Substitutions in a minibinder against an elongation factor EFG domain-containing protein

Target, an elongation factor EFG domain-containing protein from Gammaproteobacteria: MDSKEVAFVNAGRKAFLDAVSNAKPLVLEPMVDLEIAVPADSMGDITGDLSSRRGRVASTDAASGGRMVISGQAPLAEMGDYQSRLKSVTGGEGSYTMEFAGYEPAPAAVQKSLMASFEHPEDE

Starting minibinder, 64 residues: GALDYKIKVYDDDGNLLATIEVVDGKEDVNIPDPSDFDSDDYYVEVYFYDPNGIEYLIVFPFRR

The two are predicted to dock like this:
């Protein structure tokens, strides 16, 4: 008989992780829905940049004035510098909105890195 | 650096059984013993922040 009980008393982050280490944790990262409005001649650069951020395009639609609207999704972790990047690629003409879209499993390498950072904050 | 995180415990039907908040790195909290729940299974969610302030979620399924 293998009865496993998990008890957490006065646990630090590290002690908590040690106590649950055999529970096969799943690390989820926040995802965001994106609406990106850009000049049409910037589309290739924008979709390429989004792909480099583990993003995906759900749709593209033409808008007035030679502009395109891109709807997509990307991990929030990849969007920290996006306002600056978007302005650079589009000559200041691009804009975007971002809304929380839920959590999804992070890639295995990312999960390992995040668990290490959570467990041992002194690691750079 | 003190870290903030939040622990949520659910039964296997998705009902929230407990929420424990750890602020400013103070970890003097008692997490409920799984044997005190009505269910044989439960889930623990840990919300934590990376150095950039992004909130991640760790899910731990447990069995009694």

The site combines an exposed target strand with neighboring helices. The binder's fifth strand pairs with it through backbone hydrogen bonds, Leu57 to target Leu28 and Val59 to target Leu26, while hydrophobic side chains cover target Phe16, Val20, Leu114 and Phe118. All structures and binding effects described here are predicted, not measured. Each variant is compared with its parent, the best design so far.

Val59Tyr changes a fifth-strand residue that bonds to target Leu26 and rests against Leu28. Following this substitution, the target is predicted to be bound about as well as by the parent, which is retained. Tyr59 keeps the backbone bond but gives up the Leu28 contact, suggesting that this packing is dispensable.

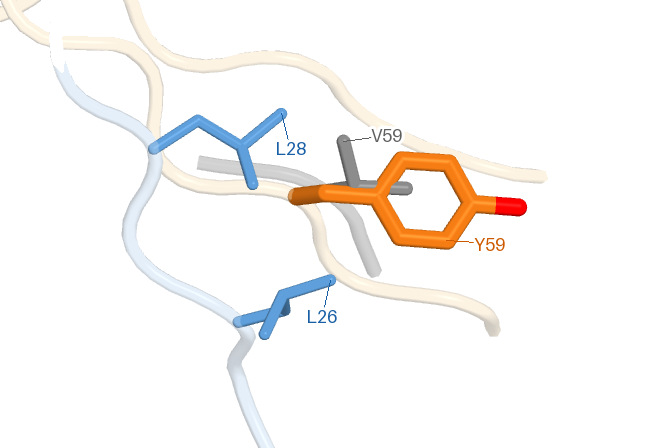
Val59Tyr, with the old side chain in gray, the new one in orange, and target Leu26 and Leu28 in blue. The close-ups each come from a single predicted structure, whose polar contacts are dashed; a bond that most other predictions lack is treated as absent in the text.

Ile58Tyr replaces the adjacent side chain, which lies against target Val27, Met115 and Phe118. Grafting it onto the parent loosens the predicted grip, and it is dropped. The variant cannot be placed reliably; a rigid, polar-tipped ring may fit poorly between the target's strand and helix.

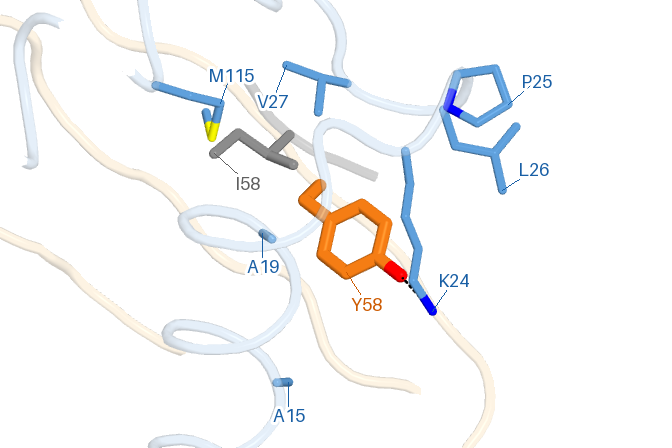
Ile58Tyr, with target residues including Ala19, Pro25, Val27 and Met115.

Ala2Ile enlarges a loop residue with no stable target contact. It is a winner for predicted binding and becomes the parent. Ile2 makes no stable contact either, but the binder shifts: Ile7 reaches target Gly12, and Ile20 and Val29 reach target Val9, while Tyr5, Ile31 and Ile58 leave target Arg13, Phe16 and Met115, respectively. The gain may come from this repositioning.

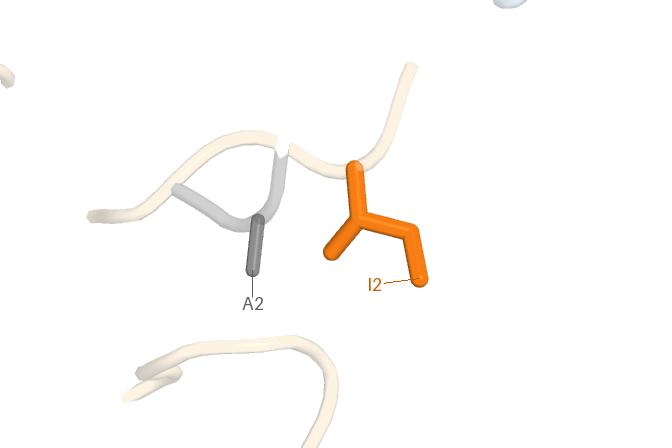
Ala2Ile, with the old binder laid onto the new pose and no target residue near enough to draw.

Ile58Met alters a residue that now touches target Ala19 and Val27. The variant behaves as an improved binder in the prediction and is carried forward. The pose moves again, and Met58 reaches target Pro25, Val27, Met115 and Phe118. Binder Ile2 gains target Ser117, and Tyr5 and Val46 gain target Phe118, although losses include the salt bridge from Glu27 to target Arg13. A flexible, unbranched chain probably follows this hydrophobic pocket better than isoleucine or tyrosine.

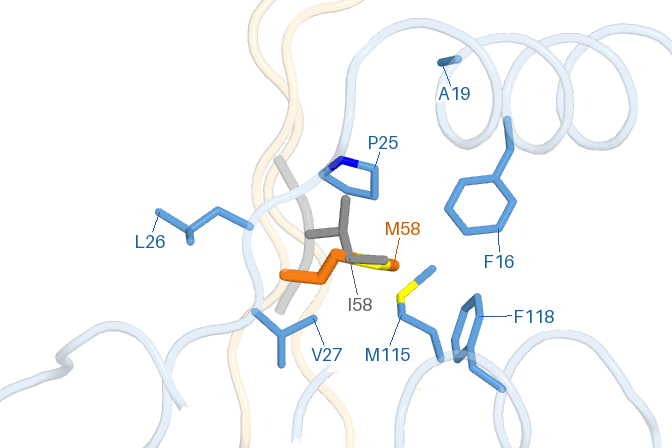
Ile58Met, with target residues including Pro25, Val27, Met115 and Phe118.

Glu27Asp/Asp33Gln/Phe48Trp changes third-strand and loop residues that lack lasting contacts, plus a fourth-strand ring lying on target Leu114 and Phe118. The target is expected to be bound worse than by the parent, which stays. Trp48 keeps both partners, Asp27 forms a backbone bond with target Gly12, and Gln33 meets target Val9. However, Ile2 leaves target Ser117 and Phe118, and Met58 leaves target Met115, which may outweigh the additions.

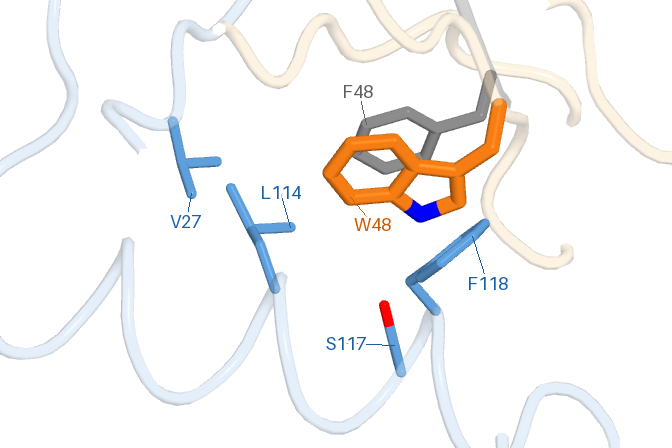
Phe48Trp, with target Val27, Leu114, Ser117 and Phe118.

Leu57Ile/Met58Phe/Val59Ser rewrites the stretch that pairs with target Leu26 and Leu28, touches Tyr103 and fills the pocket by Val27. These substitutions greatly loosen the modelled grip and are discarded. No dependable pose emerges. Crowding by Phe58 and lost hydrophobic packing at Ser59 are both plausible, but cannot be separated.

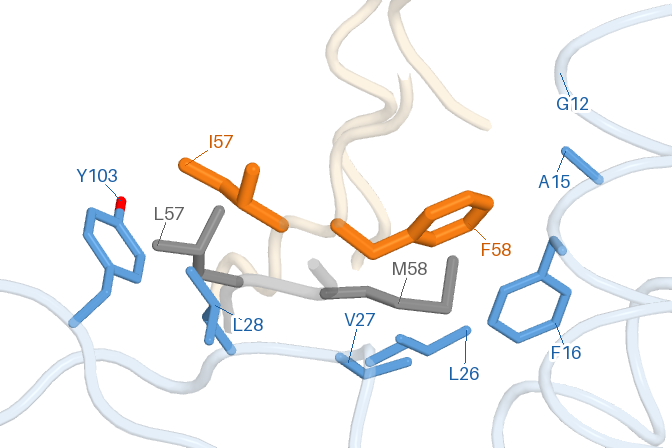
Met58Phe and Leu57Ile, with target residues including Leu26, Val27, Leu28 and Tyr103.

Val46Arg/Tyr47Asp/Met58Phe changes the pocket methionine and two fourth-strand residues: Val46 rests on target Phe118, and Tyr47 grazes target Tyr103. The combination is a heavy loser for predicted binding and is not kept. Its placement is uncertain, though a charge beside target Phe118 could be costly, as could a ring at position 58.

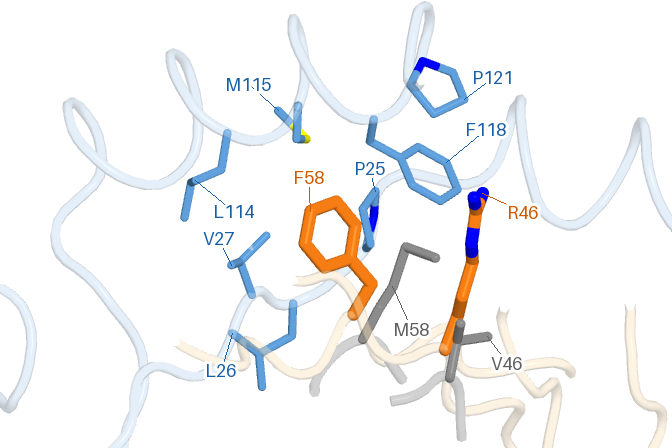
Met58Phe and Val46Arg, with target residues including Val27, Met115 and Phe118.

Phe48Tyr/Asp50Ala/Glu55Asp alters the ring on target Leu114 and Phe118, an aspartate without stable contacts, and the fifth-strand glutamate hydrogen-bonded to target Tyr103. The variant is modelled as a severely compromised binder, so the parent stands. Tyr48 retains its partners, but Asp55 only brushes target Pro30 and Tyr103, and binder Ile2 and Val46 lose target Phe118. Aspartate may be too short to sustain the Tyr103 bonds, although its effect is not isolated.

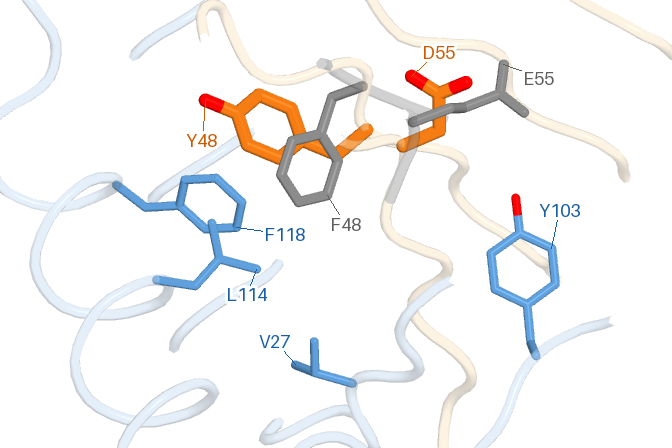
Phe48Tyr and Glu55Asp, with target Val27, Tyr103, Leu114 and Phe118.

In Ile2Lys/Tyr56Glu, the outgoing isoleucine has a backbone bond to target Ser117 and contacts Phe118, while the fifth-strand tyrosine lies against target Glu29 and Leu114. The target is predicted to be bound far worse, and the pair is rejected. Lys2 disengages, and Glu56 keeps only Leu114. Both charges likely sacrifice packing, and target Glu29 may also repel Glu56.

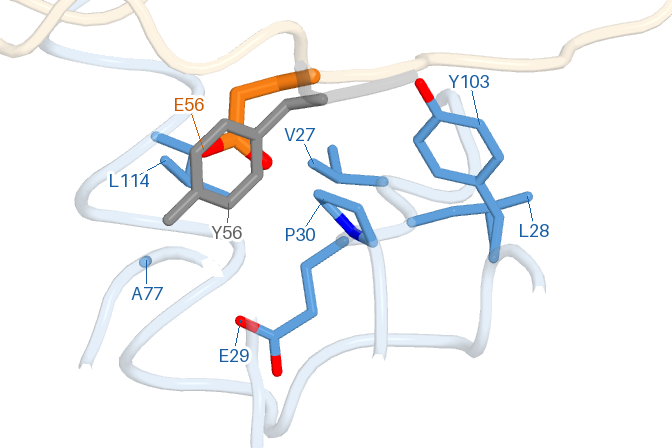
Tyr56Glu, with target residues including Glu29, Pro30 and Leu114.

Phe60His replaces a fifth-strand ring nestled against target Phe16, Ala23 and Pro25. Introducing it weakens the computed grip, and the parent is kept. His60 merely skims target Val20, and the binder shifts, bringing its Val9 and Tyr42 onto target Phe8. The smaller, more polar ring appears ill suited to this nonpolar patch.

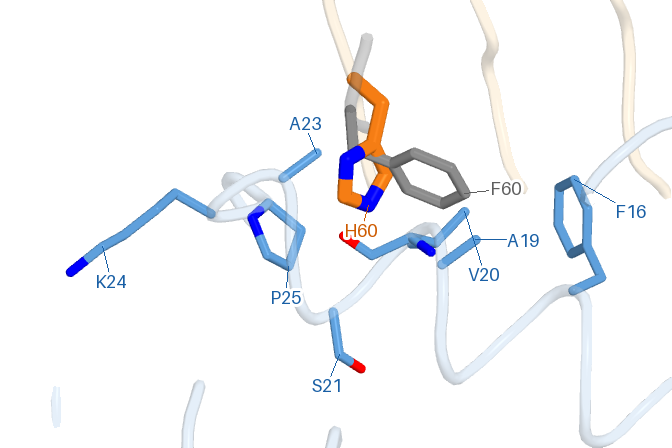
Phe60His, with target residues including Phe16, Val20, Ala23 and Pro25.

Glu27Tyr/Asp33Gln/Pro61Thr changes two acidic residues without steady contacts and a fifth-strand proline that grazes target Ala23. This set is a winner for predicted binding and becomes the parent. Tyr27 lies against target Gly12 and Arg13, and binder Tyr5 gains target Phe16; Gln33 stays free, and Thr61 still grazes Ala23. A flat ring may suit the helix surface left open by glycine, but the credit belongs to the set.

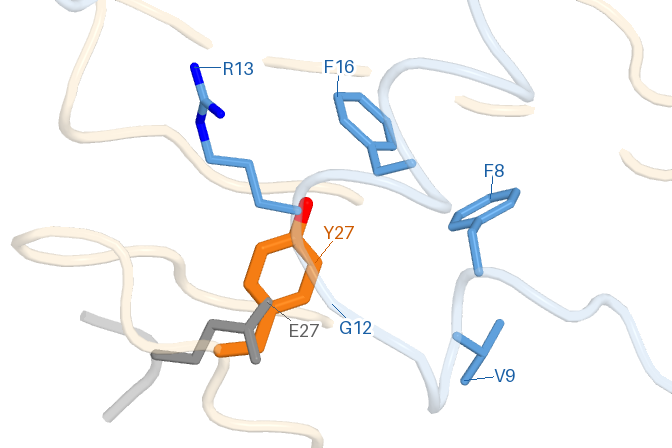
Glu27Tyr, with target Phe8, Val9, Gly12, Arg13 and Phe16.

Lys8Tyr/Val23Ile affects the first and second strands, at positions with no persistent target contact. The variant behaves as an improved binder in the model and is adopted. Neither new side chain engages the target, yet hydrogen bonds appear from Ile2 and Tyr27 to the backbones of target Ser117 and Phe8, respectively, and Phe37 meets target Val6. The benefit seems indirect, perhaps through a steadier binder sheet.

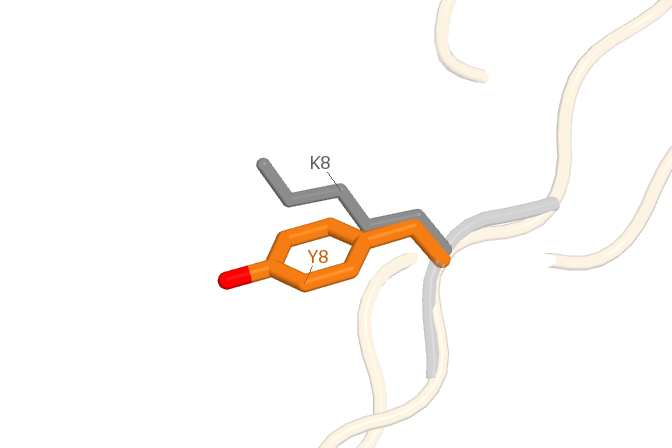
Lys8Tyr, with no target residue near enough to draw.

Gly1Ser/Gly25Asp replaces two loop glycines: the first lightly touches target Ser117, His120, Pro121 and Glu124, and the second has no stable partner. The target is expected to be bound less well, so both glycines remain. Asp25 forms a salt bridge with target Arg13, but Ser1 is unengaged, the pose shifts, and Ile2 and Tyr5 lose their hold on target Ser117 and Phe16, respectively. The charge pair apparently fails to repay the rearrangement.

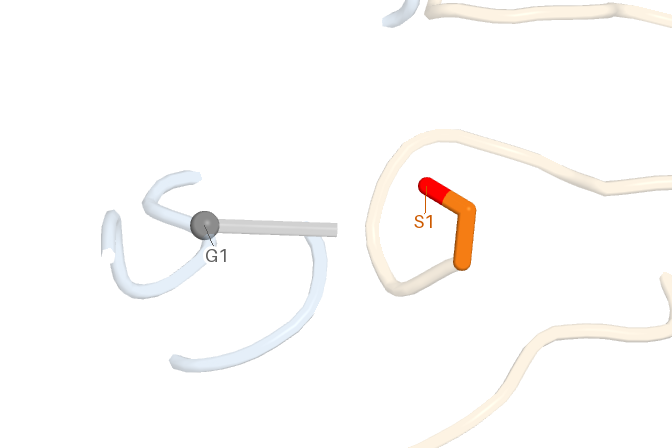
Gly1Ser, with the old binder laid onto the new pose and no target residue near enough to draw.

Ile20Lys/Phe48Trp/Val59Trp changes second-strand Ile20 on target Phe8 and Val9, Phe48 on target Leu114 and Phe118, and Val59 on target Leu26. Grafting these onto the parent sharply loosens its predicted grip, and none is kept. Both tryptophans preserve the old contacts, and Trp59 adds target Leu28, but the binder moves and Lys20 and Ile2 are left without their packing. Charge at a hydrophobic contact and extra bulk at position 48 may both contribute.

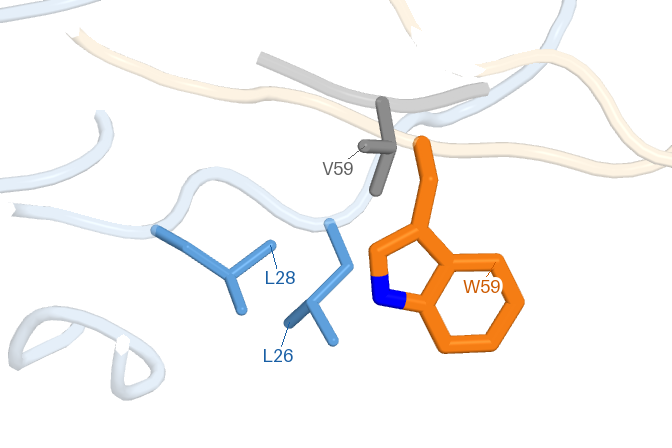
Val59Trp, with target Leu26 and Leu28.

Ile2Ala/Ile23Val/Met58Leu trims the residue on target Ser117 and Phe118, reverts a noncontacting position, and replaces the methionine touching target Val20, Pro25, Val27 and Met115. It is a loser for predicted binding and is set aside. Leu58 keeps those partners and adds target Phe118, whereas Ala2 disengages and Tyr27 loses its bond to target Phe8. The cost may therefore lie outside the pocket.

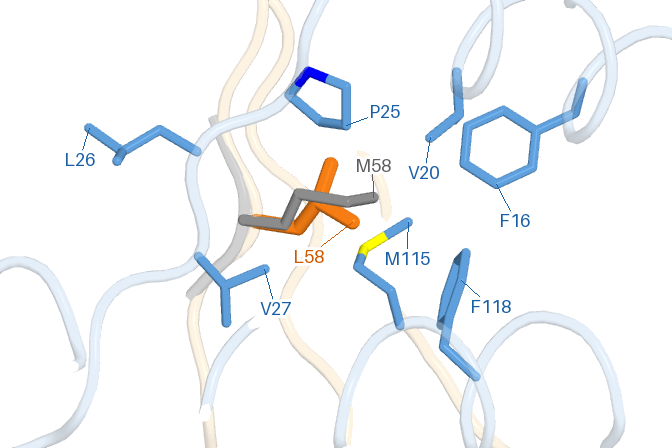
Met58Leu, with target residues including Val20, Pro25, Val27, Met115 and Phe118.

Thr61Leu changes a fifth-strand residue in glancing contact with target Ala23. The variant is predicted to be a severely compromised binder and is not adopted. Leu61 has no stable contact, binder Phe62 gains target Ala23, and Ile2 releases target Ser117 and Phe118. Local contacts do not explain so large an effect.

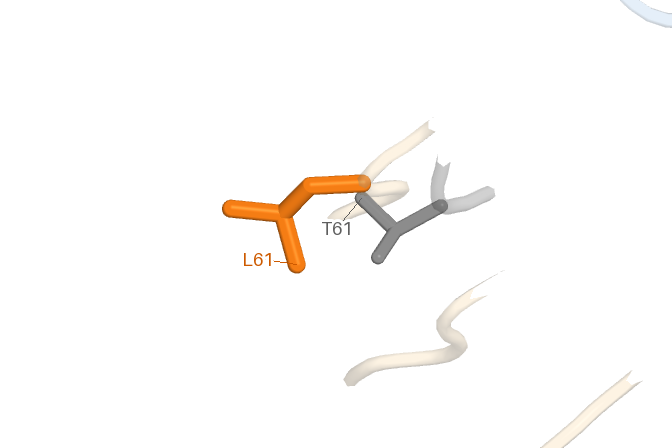
Thr61Leu, with no target residue near enough to draw.

The best design carries Ala2Ile/Lys8Tyr/Val23Ile/Glu27Tyr/Asp33Gln/Ile58Met/Pro61Thr. It is predicted to bind far better than the starting design, with a confidently modelled interface.

Its sequence: GILDYKIYVYDDDGNLLATIEVIDGKYDVNIPQPSDFDSDDYYVEVYFYDPNGIEYLMVFTFRR

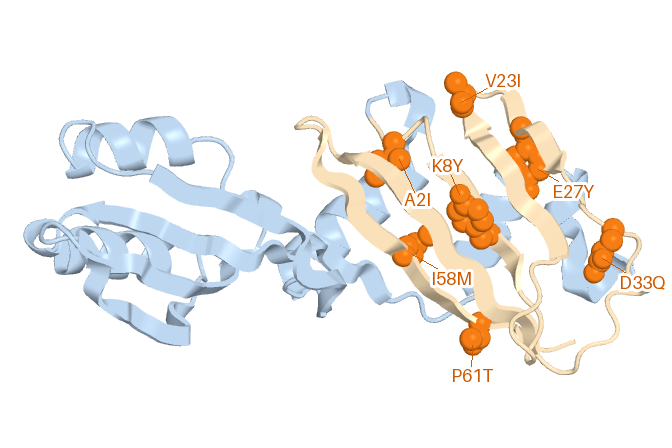
The final complex, with the target in pale blue, the binder in pale orange, and side chains that differ from the start as orange spheres.

The predictions favor a binder that pairs its backbone at positions 57 and 59 with target Leu28 and Leu26 and surrounds that pairing with hydrophobic packing. Along this strand, they favor Glu55 reaching target Tyr103, Tyr56 over target Glu29 and Leu114, flexible nonpolar Met58 between target Val27 and Met115, and Phe60 against target Phe16 and Pro25. On one flank, nonpolar Ile2 and Phe48 cover target Phe118; on the other, aliphatic Ile20 and aromatic Tyr27 cover the target helix from Phe8 to Arg13.

The predictions disfavor tyrosine at binder position 58, histidine at 60 and leucine at 61. Evidence from combined substitutions, which is less specific, also argues against charges at 2, 20, 46 and 56, larger rings at 48, phenylalanine at 58 and a shorter acid at 55. Added contacts tend not to help when binder Ile2 loses its hold on target Ser117 and Phe118.